# Fitting an antibody to a UPF0250 protein

How can one antibody surface accommodate acidic groups, basic groups and exposed hydrocarbon lying close together? That is the problem posed by this site on GCM10007876_29280, a UPF0250 protein from Oceanospirillaceae. Covering a nonpolar side chain is generally favorable, but a charged group needs partners to replace the water it loses.

Target sequence: MQNQEPPKIEFPCPGYPIKVLGENAHDFQDFVIETLRGLMPEDDIDLLGMRSAPSRNGRFLSITVKIVAQSEGHLSTIHETFMSSSRVRMVL

Starting antibody Fv: VH: QVQLQQSGAELVRPGTSVKISCKASGYSFTAHNMGWVKQRPGHGLEWIGDIDPLLQTTNYNEKFKGKATLTADTSSSTAYMQLSSLTSEDSAVYFCATTYKQRIYWGQGTTLTVSS VL: DIQMTQSSSSFSVSLGDRTTITCKASEDIISQLAWFQQKPGNAPRLLISGASNLQTGVPSRFSGSGSGKDYTLSITSLQTEDVATYYCQQSFMETPTFGGGTKLEIK

Antibody residues are marked HC (heavy chain) or LC (light chain) and numbered sequentially along each chain; unmarked residues belong to the target. All structures are models, and every effect on binding comes from calculation rather than experiment. Each mutant is compared with the baseline, the best design so far.

## The heavy-chain loops and their neighbors

What do HC T99M and HC R103M do together?

Result: They are predicted to weaken binding greatly. HC T99 hydrogen-bonds to target D46 and rests against L48, which HC R103 only grazes. Methionine lacks threonine's hydroxyl, but the mutant cannot be placed reliably, so its contacts are unknown.

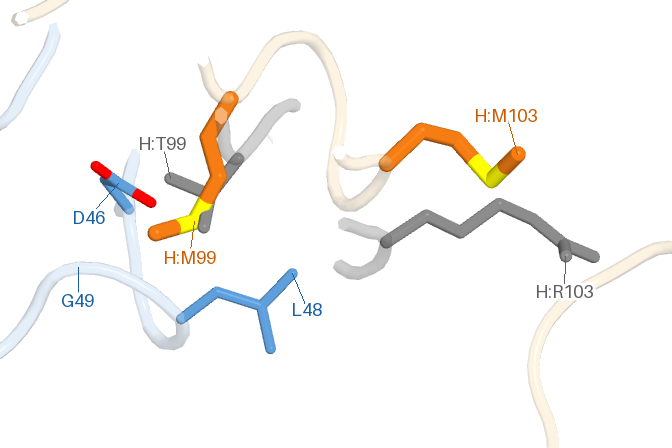
HC T99M and HC R103M appear near D46, L48 and G49, with old side chains gray, new ones orange and target residues blue. Each close-up shows one of several predicted models, with close polar atoms joined by dashes; some don't hold up in repeat predictions, and the text doesn't count them.

What about HC T99W with LC M93Y?

Result: Much weaker binding is again predicted. Aromatic rings replace the hydroxyl partner of D46 and the methionine lying against P54. Crowding is plausible, though no dependable model of this complex emerges.

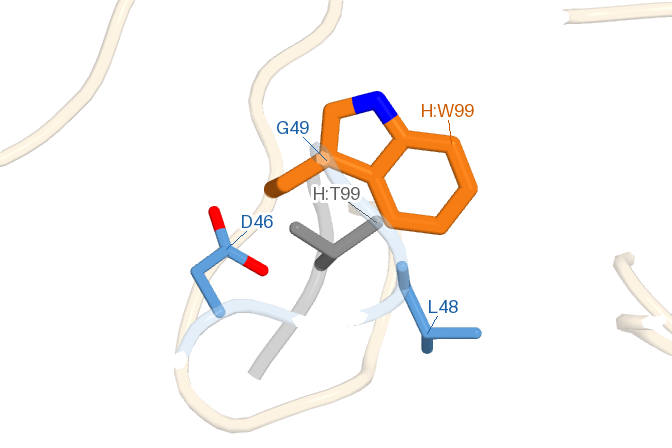
HC T99W is shown with target D46, L48 and G49.

How does HC H32S fare?

Result: It is predicted to strengthen binding greatly and becomes the baseline. Histidine only brushes D46 and K66, whereas serine hydrogen-bonds to D46. A short hydroxyl side chain apparently suits this carboxylate, even though HC A31 loses contact with P14.

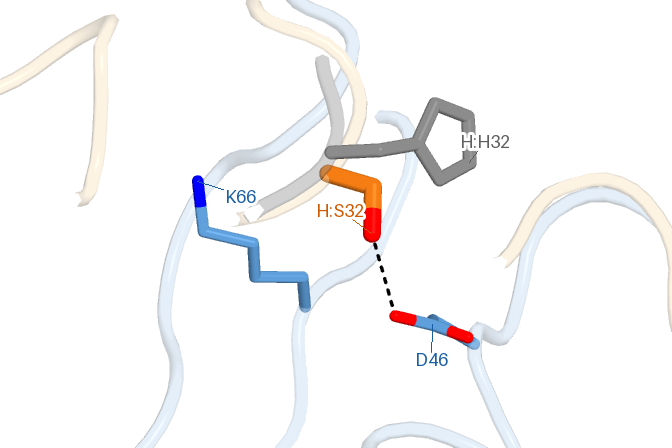
HC H32S is shown with target D46 and K66.

Does HC L55V matter?

Result: Predicted binding hardly changes. Leucine lies against P17, while the shorter valine makes no lasting contact, suggesting that this packing contributes little.

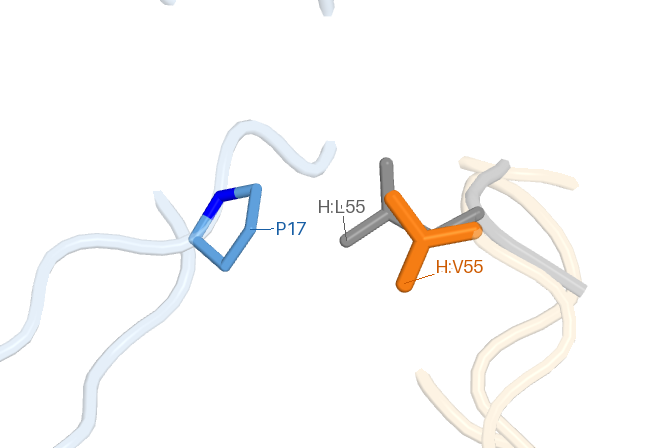
HC L55V appears with target P17.

What follows from HC T99S with LC P96L?

Result: The pair is predicted to strengthen binding, and both are kept. Serine preserves the hydrogen bond to D46 and the packing against L48; leucine, like proline, meets R51. HC T30 gains a hydrogen bond to the P14 backbone, perhaps because the loops settle differently.

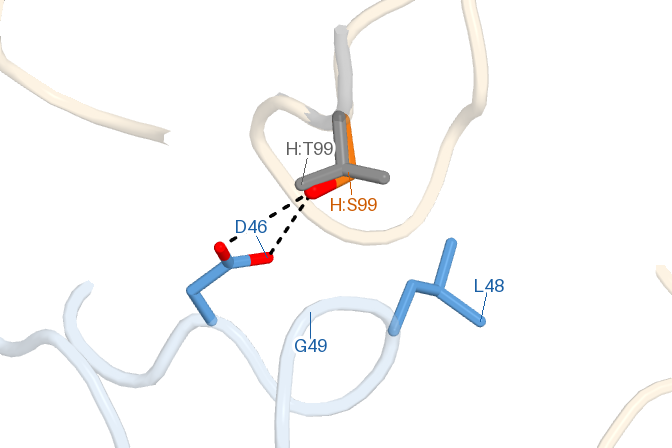
HC T99S appears with target D46, L48 and G49.

## Around target R51 and L48

What happens with HC P53D and LC E94Q?

Result: Binding is predicted to stay similar. HC position 53 gives up a faint contact with K66, and LC position 94 trades a backbone hydrogen bond with R51 for packing against it. Neither replacement is kept.

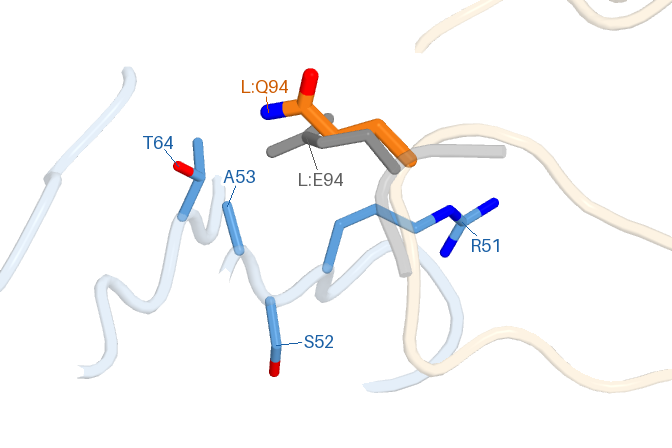
LC E94Q is drawn with target R51, S52, A53 and T64.

How do LC I30L and LC S91T fare?

Result: They are predicted to strengthen binding and join the baseline. LC position 30 leaves H26 for glancing contacts with N24 and L61, while LC position 91 still only skims M50 and R51. HC D50 loses a salt bridge to R51. These contacts do not explain the gain.

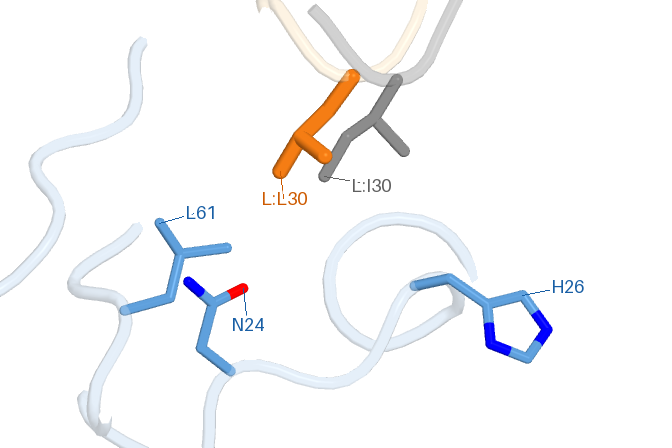
LC I30L is drawn with target N24, H26 and L61.

What comes of HC R103F with LC S49I?

Result: This mutant is predicted to weaken binding. The framework isoleucine packs against L48, which serine only grazes, and HC position 103 remains marginal. HC D52 adds packing against K66. The extra contact may not repay the loss of two polar side chains.

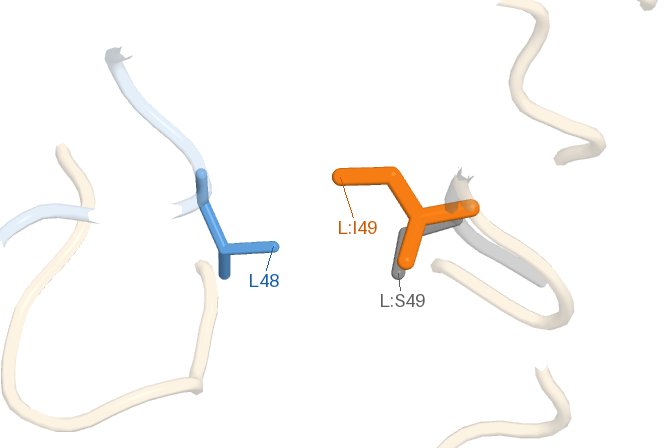
LC S49I appears beside target L48.

What if HC D52G accompanies LC L96E?

Result: Little change in binding is predicted. Glycine removes the salt bridge to K66, while glutamate forms one with R51. LC T91 also engages R51, and HC L55 packs against P17. Gains and losses may cancel, and the baseline stays.

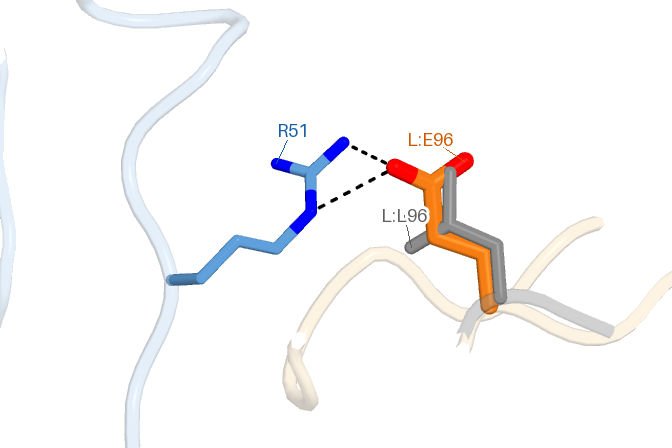
LC L96E appears beside target R51.

## The target's prolines and the surrounding surface

Does HC S28F make a difference?

Result: Predicted binding holds level. Both serine and phenylalanine rest against P14, so the larger ring seems to add nothing useful.

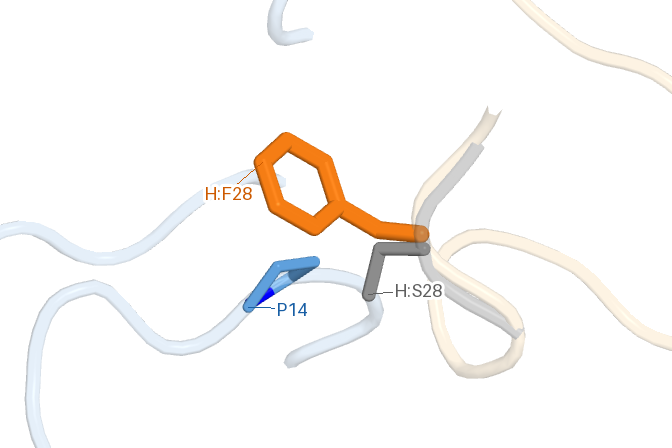
HC S28F is shown with target P14.

What do HC N33D and HC L55H do?

Result: Together they are predicted to weaken binding. Aspartate turns a faint contact with K66 into a salt bridge, and histidine meets P17 more fully. However, HC S28 and HC T30 let go of P14, and HC S32 loses its bond to D46. Those losses may outweigh the new charge pair.

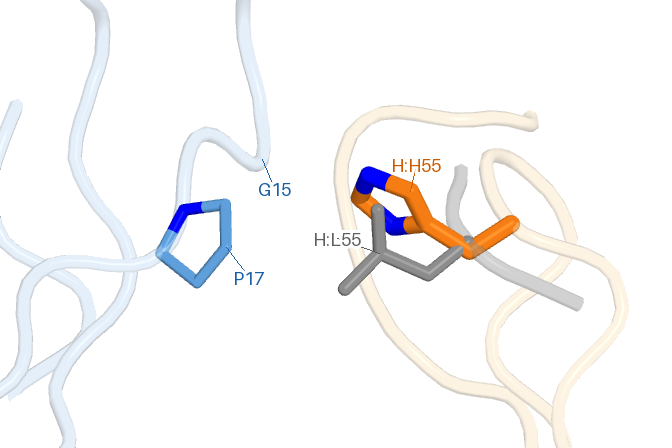
HC L55H is shown with target G15 and P17.

And HC I104L?

Result: The prediction is for essentially unchanged binding. Either isomer scarcely reaches L48, which may be why the branching matters little.

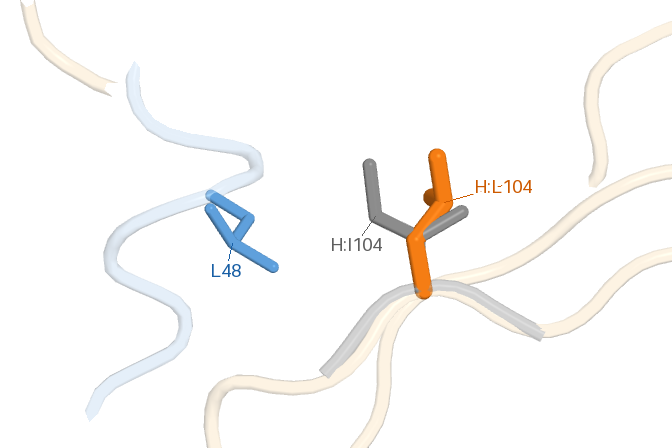
HC I104L is drawn with target L48.

How does HC S32E with HC L55F perform?

Result: It is predicted to weaken binding sharply. Glutamate replaces the hydrogen bond to D46 with a nearby negative charge, probably causing repulsion. Phenylalanine covers P7 and P17, but HC A31 displaces HC S28 and HC T30 as the partner of P14, and LC F92 leaves L61.

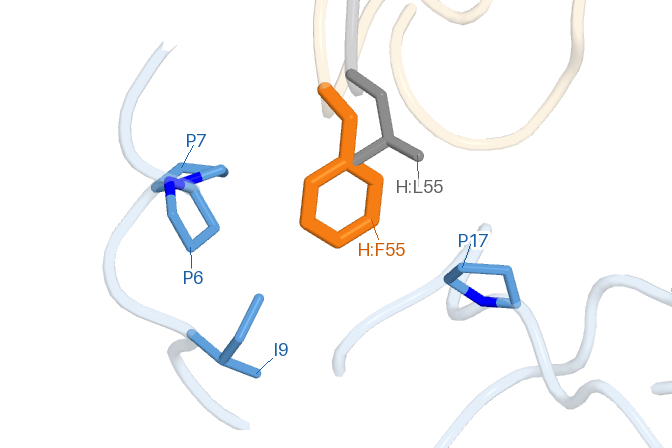
HC L55F is drawn with target P6, P7, I9 and P17.

## CDR-L3 and the heavy-chain contacts

What does the reversal LC L96P do?

Result: Binding is predicted to remain about the same, so leucine stays. Both residues pack against R51, and LC F92 adds contact with Q29. This suggests that HC T99S supplies most of the earlier paired gain, although the baseline has since changed.

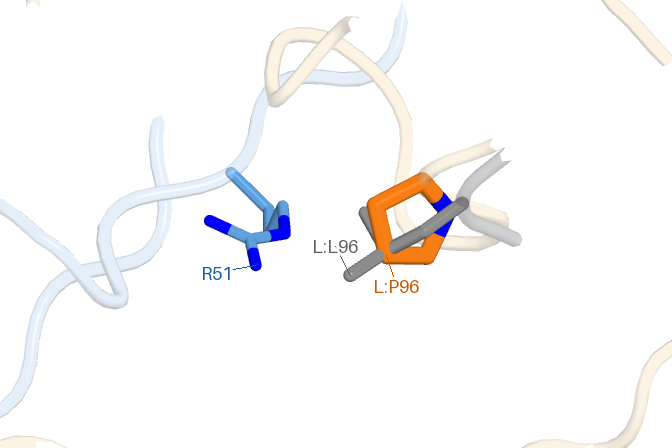
LC L96P appears with target R51.

What about HC S32I with HC K101Q?

Result: A large weakening of binding is predicted. Isoleucine touches D46 but cannot supply serine's hydrogen bond. Glutamine keeps lysine's contact with D43 without its positive charge. HC T30 loses its bond to P14 as HC A31 regains contact there. Either replacement could contribute.

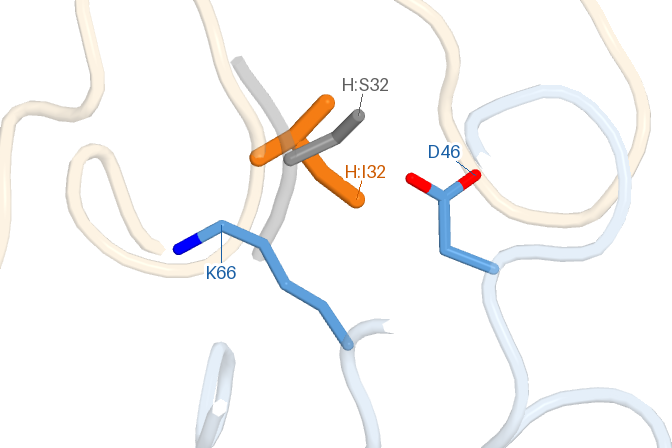
HC S32I appears with target D46 and K66.

How do HC D52N and LC F92Q fare?

Result: Weaker binding is predicted. Asparagine forfeits the salt bridge to K66. Glutamine keeps the backbone pairing with S52 and adds a hydrogen bond there, but lacks the ring's packing across S52, P54 and L61. LC M93 also leaves P54. New light-chain contacts with R51 and L61 apparently fail to compensate.

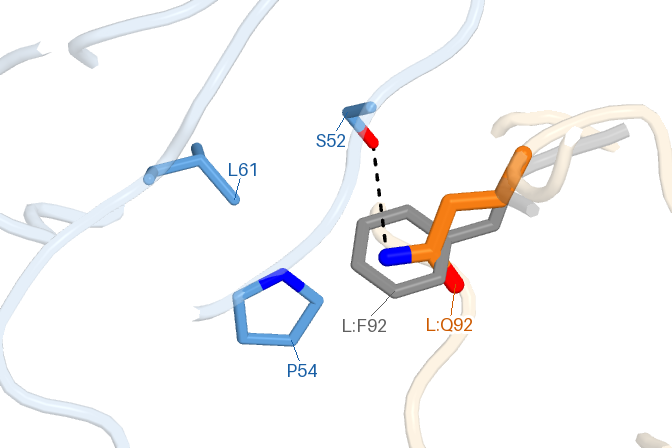
LC F92Q is shown with target S52, P54 and L61.

What happens with HC S28A and HC L55Q?

Result: They leave predicted binding about where it is. Alanine maintains the contact with P14, and glutamine meets P17 more fully than leucine. Both positions appear tolerant.

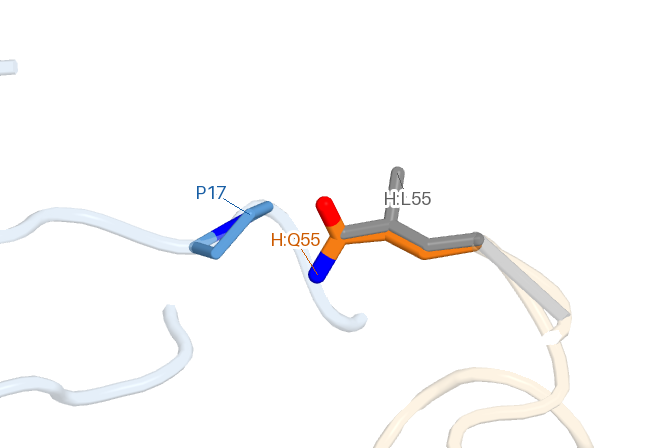
HC L55Q is shown with target P17.

What does HC S32K with HC S99T do?

Result: The pair is predicted to weaken binding greatly. Lysine exchanges serine's hydrogen bond for a salt bridge to D46, while threonine retains the contacts with D46 and L48. HC A31 again takes over P14 from HC S28 and HC T30. Added bulk may shift CDR-H1 despite the complementary charge.

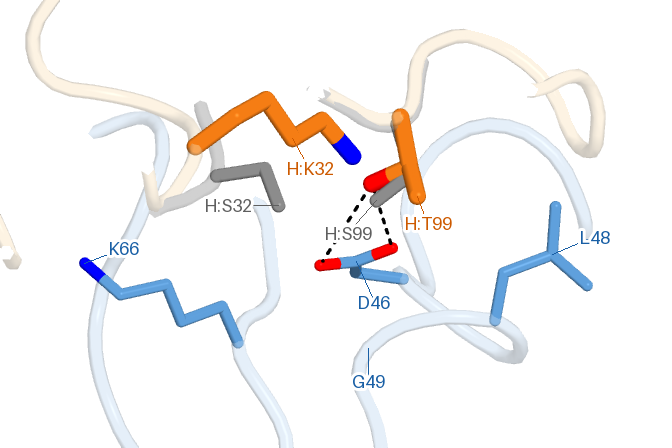
HC S99T and HC S32K are drawn with target D46, L48, G49 and K66.

## The whole interface

The best design carries HC H32S, HC T99S, LC I30L, LC S91T and LC P96L. Its interface is modelled with confidence, and it is predicted to bind much more strongly than the starting antibody.

Final sequence: VH: QVQLQQSGAELVRPGTSVKISCKASGYSFTASNMGWVKQRPGHGLEWIGDIDPLLQTTNYNEKFKGKATLTADTSSSTAYMQLSSLTSEDSAVYFCATSYKQRIYWGQGTTLTVSS VL: DIQMTQSSSSFSVSLGDRTTITCKASEDILSQLAWFQQKPGNAPRLLISGASNLQTGVPSRFSGSGSGKDYTLSITSLQTEDVATYYCQQTFMETLTFGGGTKLEIK

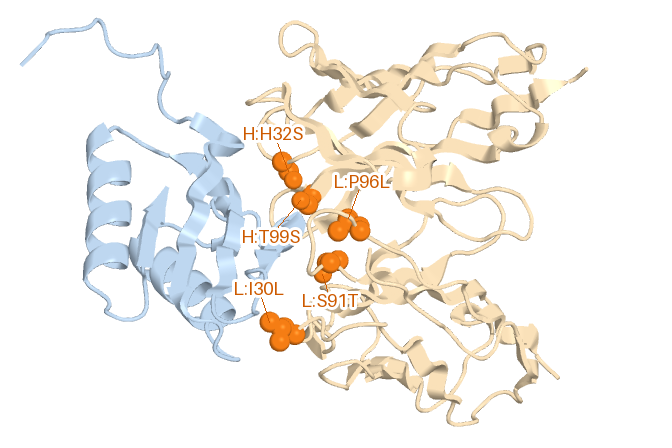
The final complex has the target pale blue and the antibody pale orange, with side chains that differ from the start as orange spheres.

The predictions favor small hydroxyl side chains at HC 32 and HC 99, both hydrogen-bonded to target D46. The evidence is clearest for HC S32, whose gain comes from a single replacement. Around this pair, the favored design has HC T30 bonded to the P14 backbone and an acidic HC D52 paired with K66, while aromatic LC F92 spans S52, P54 and L61. Losing the last two together is unfavorable, though their shares are unresolved.

LC L30 and LC T91 are favored as a pair, for unclear reasons. HC Q102 bonds to the backbone of E42 and I45, LC Q32 bonds to Q29, and LC L46 covers L48, but no mutant tests them. HC 28, HC 55, HC 104 and LC 96 allow some variation.

The predictions argue against bulky residues at HC 32, whatever their charge, and probably at HC 99. They also discourage adding a salt bridge or nonpolar contact at the expense of the hydrogen bonds to D46 and P14.